A phenylalanine on one of the target's helices marks this binding site, with an exposed β-strand to one side and charged residues nearby. The target was the transcriptional regulatory protein SrrA, possibly a single domain of it, and the binder was a 94-residue minibinder. All structures and binding outcomes here were computed, with no affinity measurements behind them.

Target sequence: MTVTAAGQVVSLTVREFEILALLMSNPQKVFTRAQLYEEVWGEEFFGDDNTVNVHVSNLRSKLNRACGTEYIKTVWGIGFKMNEL

Starting binder: SLSKREKRLIAAAFLLAFLMNRPAAAAGEEGKGKFRFEISRDEENGLEFVLIDEENGGRLRARRTKDEVTVEANNPPASLLKRAKRFFLLFDNQ

This is the structural model for those sequences.
Amino acid sequence: MTVTAAGQVVSLTVREFEILALLMSNPQKVFTRAQLYEEVWGEEFFGDDNTVNVHVSNLRSKLNRACGTEYIKTVWGIGFKMNEL
Amino acid sequence: SLSKREKRLIAAAFLLAFLMNRPAAAAGEEGKGKFRFEISRDEENGLEFVLIDEENGGRLRARRTKDEVTVEANNPPASLLKRAKRFFLLFDNQ
């Protein structure tokens, strides 16, 4: 049974949350690593940086724990999108 | 006034609160809804946003500090959760 009236707190790092907010803002869009990096970090993306992948992995794990459902989809070879809302 | 980025964070925080409580939101009825939205800034340059259901009680709180964003749900009736989902839609019109 899911507890629905209990207090719940979820905490994300600012970077994790900014990625989430960007994905949620256009849930039909597949965002590339470059698009996420440049929007969230405000710097040019040079292609070899694993930073976005690490943050998305952490975000996905925290969302799965908090919500019980996969809300971030990896589109292999392209990037990430918000799953069904 | 709120920046576009801040509006996006608020909308996402309340949508996350809805997603955290999706079974409860689906199980209850939409209330008539007397909702109050409060914004404050704390001394650490943080933003705090609270959505309150004045009719049925309960609140959703989101807080952005320097390092973290937290989302907290206190006794969220279905009406409040459904309002939180619609709050996202109201801010995402740009």
């Amino acid at each position: 049974m899911t507890v629905t009236a209990a207090g719940q707190v979820v905490s994300l790092t600012v970077r994790e949350f900014e990625i989430l907010a960007l994905l949620m803002s256009n849930p039909q869009k597949v965002f590339t690593r470059a698009q996420l990096y440049e929007e969230v970090w405000g710097e040019e993306f040079f292609g070899d940086d694993n930073t976005v992948n690490v943050h998305v992995s952490n975000l996905r794990s925290k969302l799965n724990r908090a919500c019980g459902t996969e809300y971030i989809k990896t589109v292999w070879g392209i990037g990430f999108k918000m799953n069904e809302l | 006034s709120l920046s576009k980025r801040e509006k996006r964070l608020i909308a996402a925080a309340f949508l996350l609160a809805f997603l955290m409580n999706r079974p409860a939101a689906a199980a209850g009825e939409e209330g008539k809804g007397k909702f109050r939205f409060e914004i404050s800034r704390d001394e650490e340059n943080g933003l705090e946003f609270v959505l309150i259901d004045e009719e049925n009680g309960g609140r959703l709180r989101a807080r952005r500090t320097k390092d973290e964003v937290t989302v907290e749900a206190n006794n969220p009736p279905a009406s409040l959760l459904k309002r939180a989902k619609r709050f996202f839609l109201l801010f995402d019109n740009q």

In the starting model, the binder's first helix lay across target F17, A21 and M24 and reached target Y71 and L85. Its fourth strand paired with the target's strand through backbone hydrogen bonds, and its arginines formed salt bridges with target E18 and E39. Each round mutated the binder and compared the result with the baseline, the best design up to that point.

## Round 1: L15Q/M20Y

L15Q/M20Y sharply reduced predicted binding. Binder L15 had rested against target M24, and binder M20 against target Q8 and V10. The variant could not be placed reliably, so its contacts are unknown. A polar glutamine and a rigid tyrosine may both have fitted poorly where aliphatic side chains had been.

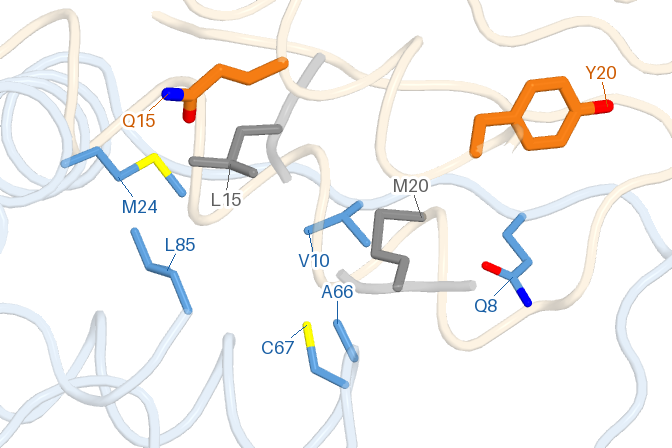
L15Q/M20Y laid onto the earlier pose near target Q8, V10 and M24, with old side chains gray, new ones orange and target residues blue. Throughout, dashed lines are the polar contacts of just the one model drawn; the description keeps to bonds found in a majority of the models.

## Round 2: R5F/E72L

With R5F/E72L, the modelled interface deteriorated greatly. Binder F5 still touched target E18, but could not form the arginine's salt bridge. Binder L72 lay against target V9 as the glutamate had, while the hydrogen bond to target S11 passed from binder E68 to T70. The lost charge pairing is a plausible cause, though it was not tested alone.

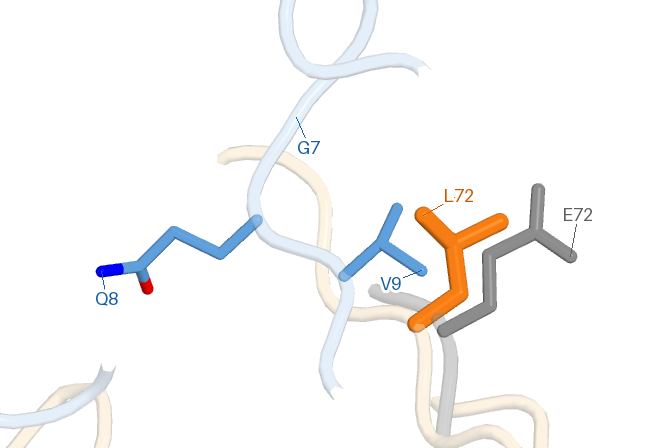
E72L beside target G7, Q8 and V9.

## Round 3: A13R/L15F

A13R/L15F left predicted binding much reduced, and no dependable binding arrangement emerged. Binder A13 had touched target F17, and binder L15 target M24. A long, charged arginine next to an aromatic ring, or a phenylalanine in space fitted to leucine, could have pushed the helix away.

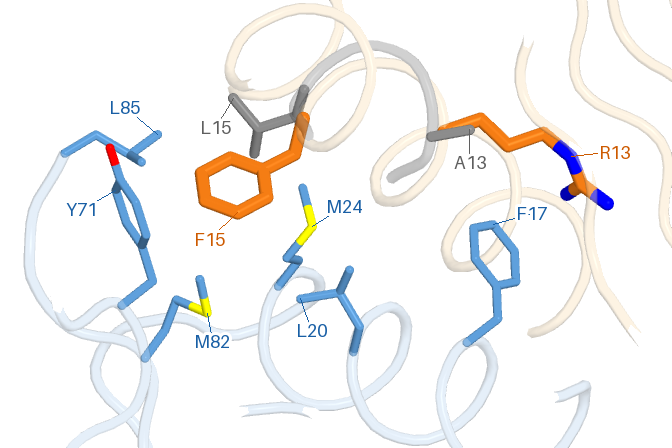
A13R/L15F near target F17, L20, M24 and L85.

## Round 4: A24V/A73V

A24V/A73V improved predicted binding and became the baseline. Binder position 24 had no lasting contact with the target before or after, and binder V73 kept the backbone hydrogen bond to target Q8. Elsewhere, binder V69 gained contact with target V14, and binder T70 replaced E68 in bonding to target S11. Binder A13 and L19 lost touch with target F17 and L85, respectively. Valine favors β-strands, so V73 may have steadied the pairing, but the credit belongs to both mutations together.

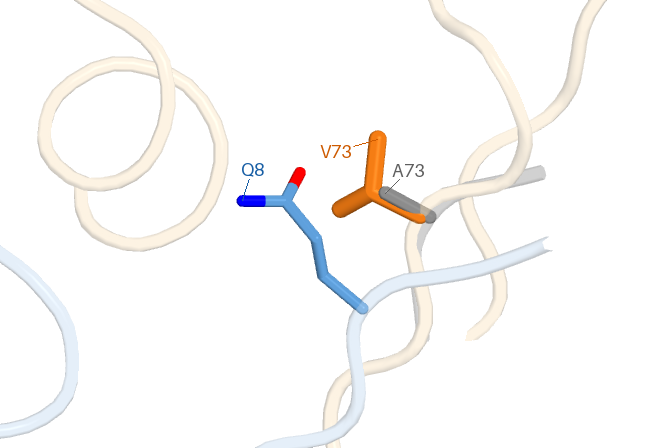
A73V next to target Q8.

## Round 5: P23R/P77T

The modelled interface improved with P23R/P77T, and both mutations were carried forward. Neither binder position engaged the target consistently, but binder L19 regained its contact with target L85. Proline lacks the amide hydrogen used in helical hydrogen bonding, so replacing P23 may have settled that part of the first helix. An effect from the loop at position 77 is also possible.

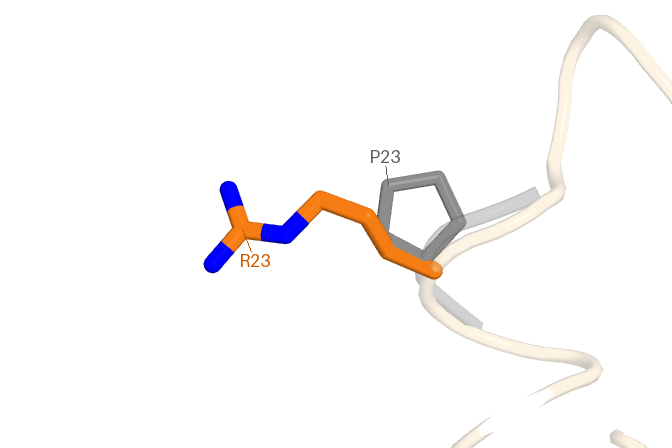
P23R, with no target residue close enough to be drawn.

## Round 6: T70V/N74T

Predicted binding was reduced by T70V/N74T. Valine resembles threonine but lacks its hydroxyl, and binder V70 only grazed the target strand where T70 had hydrogen-bonded to target S11. Binder T74 lost the asparagine's faint contact with target T4, A6 and G7. Binder E68 took over the S11 bond and touched target L12, and binder R64 reached target V14, but these gains evidently did not compensate.

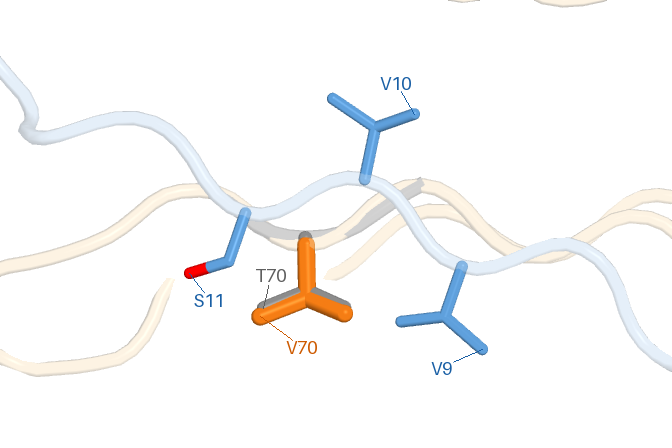
T70V opposite target V9, V10 and S11.

## Round 7: G46N/F87M

G46N/F87M left predicted binding essentially unchanged and was not kept. Neither binder position, in the second strand and second helix respectively, held a contact with the target before or after. Binder V69 slipped away from target V14 at no clear cost.

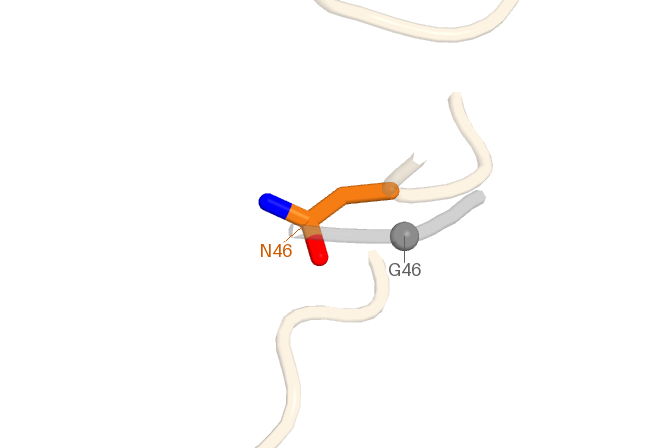
G46N, with no target residue within drawing range.

## Round 8: F88H/D92L

F88H/D92L improved the modelled interface and gave a new baseline. Binder D92 had only brushed target M24 and S25, whereas L92 settled against S25. Binder H88 came lightly into contact with target M24, and binder E68 again hydrogen-bonded to target S11. Leucine is easier to bury than aspartate and favors helices more, which may have helped the second helix join the interface, although the histidine may also have contributed.

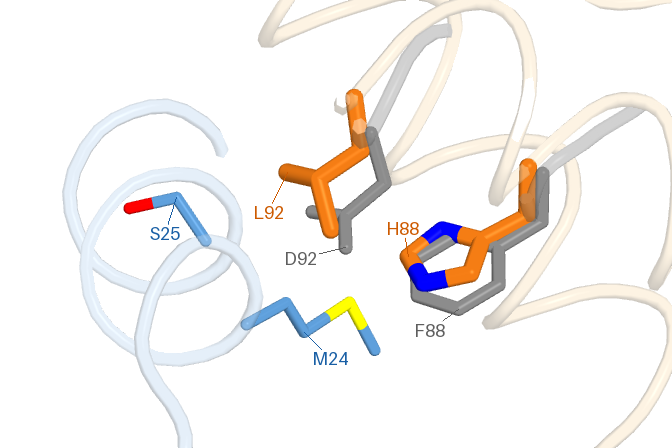
F88H/D92L beside target M24 and S25.

## Round 9: L15W/V69M

A large reduction in predicted binding followed L15W/V69M. Binder W15 reached target L85 as well as M24. Binder M69 kept the backbone bond to target L12 and the contact with F17, but lost V14. Although binder L9 gained contact with target E18, binder R8 left target A21 and binder R22 lost its hydrogen bond to the target L85 backbone. The larger side chains may have shifted the helix.

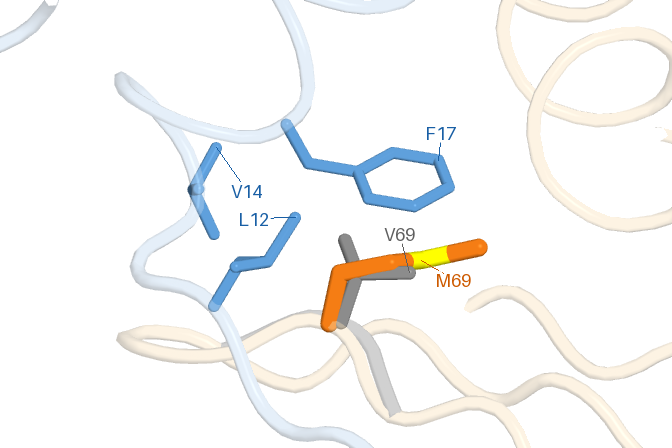
V69M among target L12, V14 and F17.

## Round 10: R5M/L9Q

R5M/L9Q reduced predicted binding. Binder R5, despite lying near the like-charged target R15, had formed a salt bridge with target E18 and hydrogen bonds to the backbone of E39 and V40. Methionine made none of these. Binder Q9 still touched target F17, but brought a polar group to its ring. Binder E68, V69 and V71 also lost side-chain contacts with target S11, V14 and F17, respectively. Together with round 2, this suggests that position 5 benefits from arginine's charge.

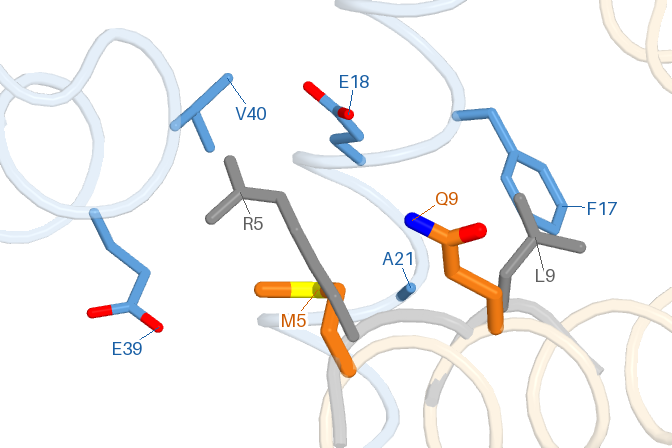
R5M/L9Q near target F17, E18, E39 and V40.

## Round 11: L19V/N21R

The modelled interface deteriorated markedly with L19V/N21R. Binder L19 had spanned target Y71 and L85, while the shorter valine reached only Y71. Binder R21 kept the asparagine's hydrogen bond to target Q8 and also lay against it. Binder L15 picked up target L85, but binder V71 lost target F17. Leucine's reach may matter here, as may valine's poorer fit to a helix.

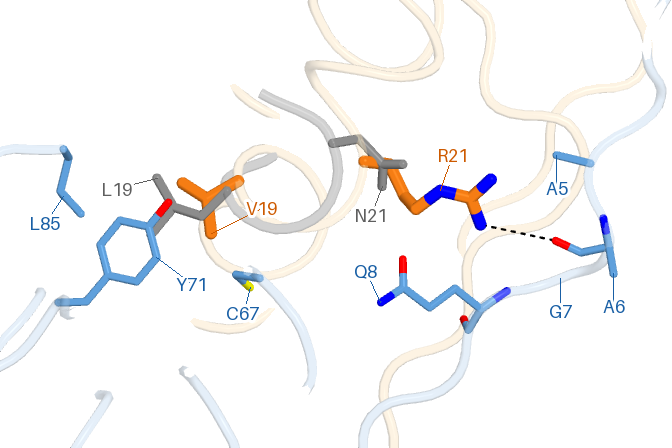
L19V/N21R near target Q8, Y71 and L85.

## Round 12: L19Q/R22T

L19Q/R22T strongly reduced predicted binding. Binder Q19, like valine before it, retained target Y71 but lost L85. Binder R22 had hydrogen-bonded to target Y71 and the L85 backbone while lying against L85, and the short threonine did none of this. A new contact between binder M20 and target C67 apparently did little to offset the loosened grip.

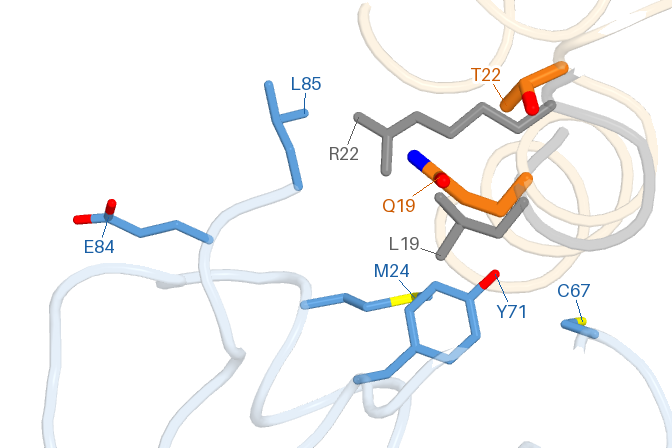
L19Q/R22T beside target Y71, E84 and L85.

## Round 13: E72P/L92D

Predicted binding fell steeply with E72P/L92D, and the variant's position on the target was uncertain. Binder E72 had touched target V9, and binder L92 target S25. Proline within a strand can disrupt its backbone pairing, while the aspartate reversed part of round 8. Because they came together, this round does not establish the value of L92 alone.

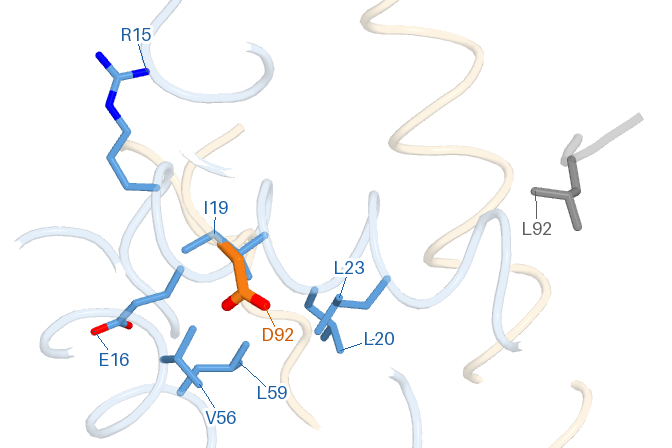
L92D laid onto the earlier pose, with target R15, E16, I19, L20 and L23 among the residues drawn.

## Round 14: L16M/V69L

L16M/V69L also reduced predicted binding greatly, leaving no trustworthy model of the complex. Binder L16 had lightly touched a hydrophobic patch including target V10, F17, L20 and L63, and binder V69 had fitted against target V14 and F17. Both mutations preserved hydrophobic character, so shape may have been the problem. Leucine is longer than valine and lacks its strand-favoring β-branch.

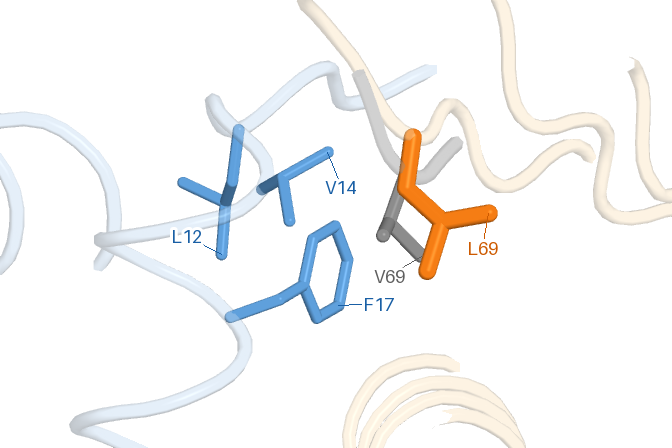
V69L near target L12, V14 and F17.

## Round 15: R22Q/V73E

Under R22Q/V73E, the modelled interface deteriorated severely. Binder Q22 kept the hydrogen bond to target Y71 but lost hold of L85, as did binder L19. Binder E73 contacted target A5 and bonded to the A6 backbone, giving up the backbone pairing with Q8. Glutamine, like threonine, seems too short to replace this arginine, though the disturbed strand could also explain the result.

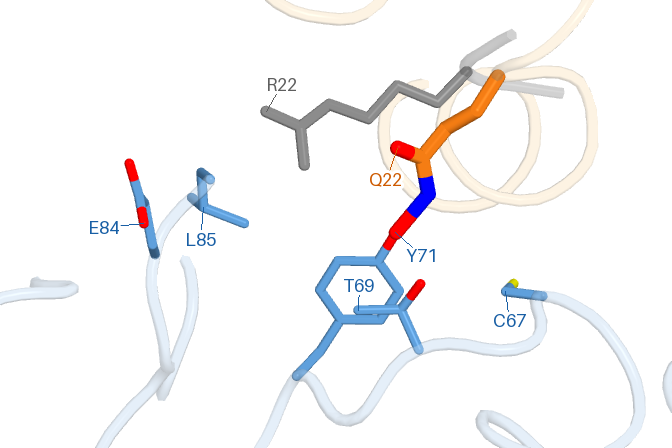
R22Q near target Y71, E84 and L85.

## Round 16: M20Y/V69W

M20Y/V69W brought a large drop in predicted binding. Binder Y20 retained target Q8 and V10 and added A66, while binder W69 kept the valine's contacts. Binder R64 gained target V14, but binder E68 lost its bond to target S11 and binder V71 lost target F17. These changes hardly explain the size of the drop, and crowding by the aromatic rings is only a possibility.

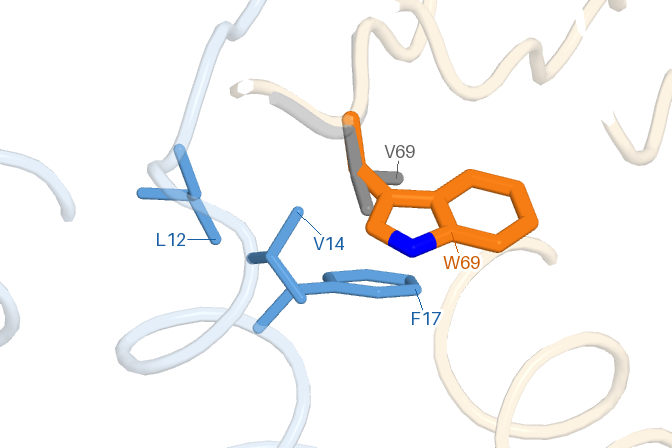
V69W against target L12, V14 and F17.

## Round 17: L15M/V71H

With L15M/V71H, predicted binding was greatly reduced and the binder could not be positioned with confidence. Binder L15 had touched target M24. Binder V71 had both paired with the target V10 backbone and touched F17, a double role that a larger, polar histidine probably filled poorly. The methionine's share is unknown.

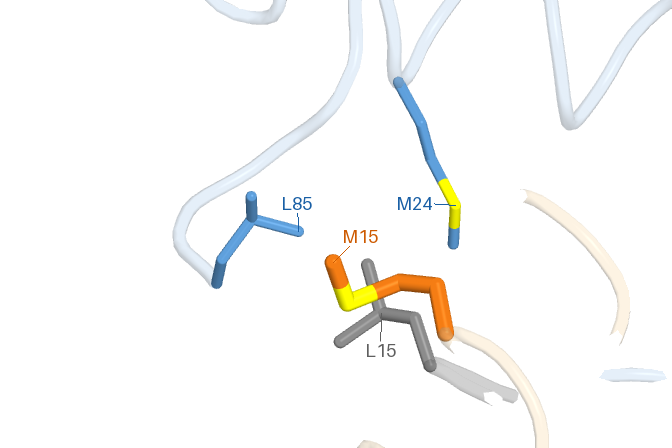
L15M near target M24 and L85.

## Round 18: A12L/K66I

A12L/K66I made the modelled interface deteriorate substantially. Binder L12 added target L20 and M24 to the alanine's contacts with F17 and A21, while binder position 66 still only skimmed target V14. Binder M20 gained target A66, but binder R5 lost its bonds to the target E39 and V40 backbone, and binder R8 left target L22. The leucine may have acted as a wedge, touching more of the target while lifting the helix.

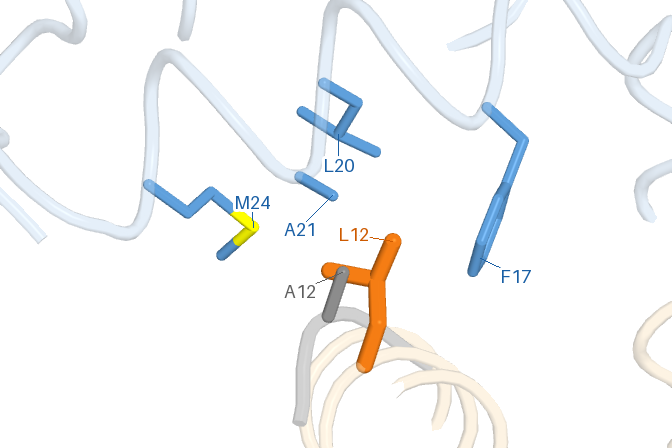
A12L among target F17, L20, A21 and M24.

## Round 19: A12M/V69Y

A12M/V69Y cut predicted binding heavily and yielded no reliable complex. Both mutations enlarged binder residues that had touched target F17. Crowding around that ring would fit this result and the earlier substitutions at both positions.

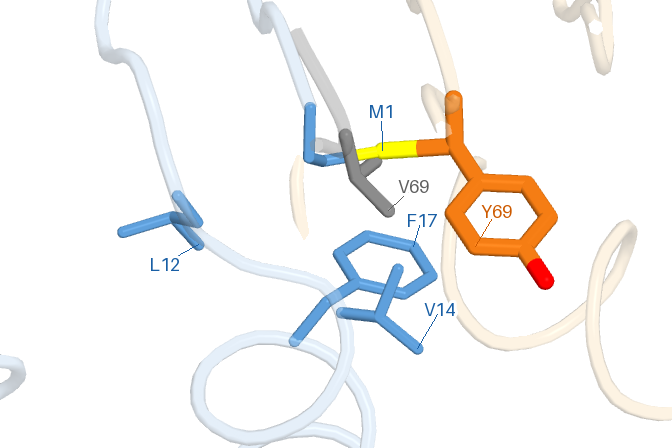
V69Y near target M1, L12, V14 and F17.

## What the predictions favor

The best design was the baseline from round 8, carrying P23R/A24V/A73V/P77T/F88H/D92L. Its interface was modelled with confidence, and its predicted binding was greatly improved over the start.

Final binder: SLSKREKRLIAAAFLLAFLMNRRVAAAGEEGKGKFRFEISRDEENGLEFVLIDEENGGRLRARRTKDEVTVEVNNPTASLLKRAKRFHLLFLNQ

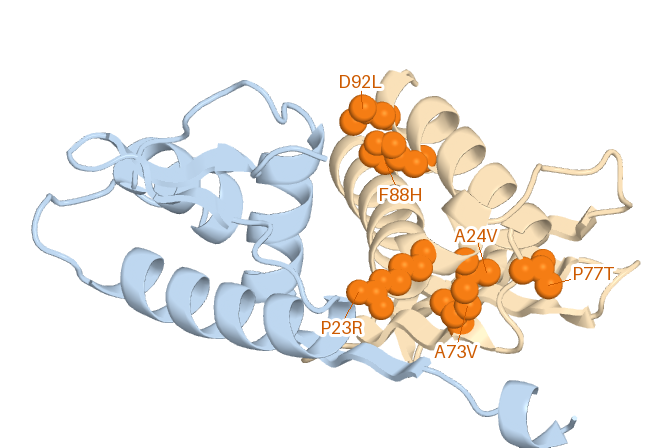
The final complex, with the target pale blue, the binder pale orange and side chains that differ from the start as orange spheres.

Every mutation was tested in a pair, so preferences at single positions remain inferences. Around target F17, the predictions favor closely fitting nonpolar side chains on the binder: alanine at 12, valines at 69 and 71, and leucine at 9. Binder L15 suits target M24, and binder M20 suits target Q8 and V10. Every variant that enlarged position 12 or 69, or replaced L15, fared much worse.

The predictions also favor long arginines at either end of this patch, with binder R5 facing target E18 and binder R22 joining L19 against target Y71 and L85. Binder R8 and R64 supply further salt bridges, though neither was varied. The binder's fourth strand should keep its backbone pairing along target Q8 to V14, with threonine at 70 and valine at 73.

The predicted gains came from the margins, in pairs that introduced a strand-favoring valine, removed prolines or placed leucine by target S25. The predictions argue against extra bulk in the center, polar replacements for its hydrophobic residues, proline in the pairing strand, and loss of the arginines at binder positions 5 and 22.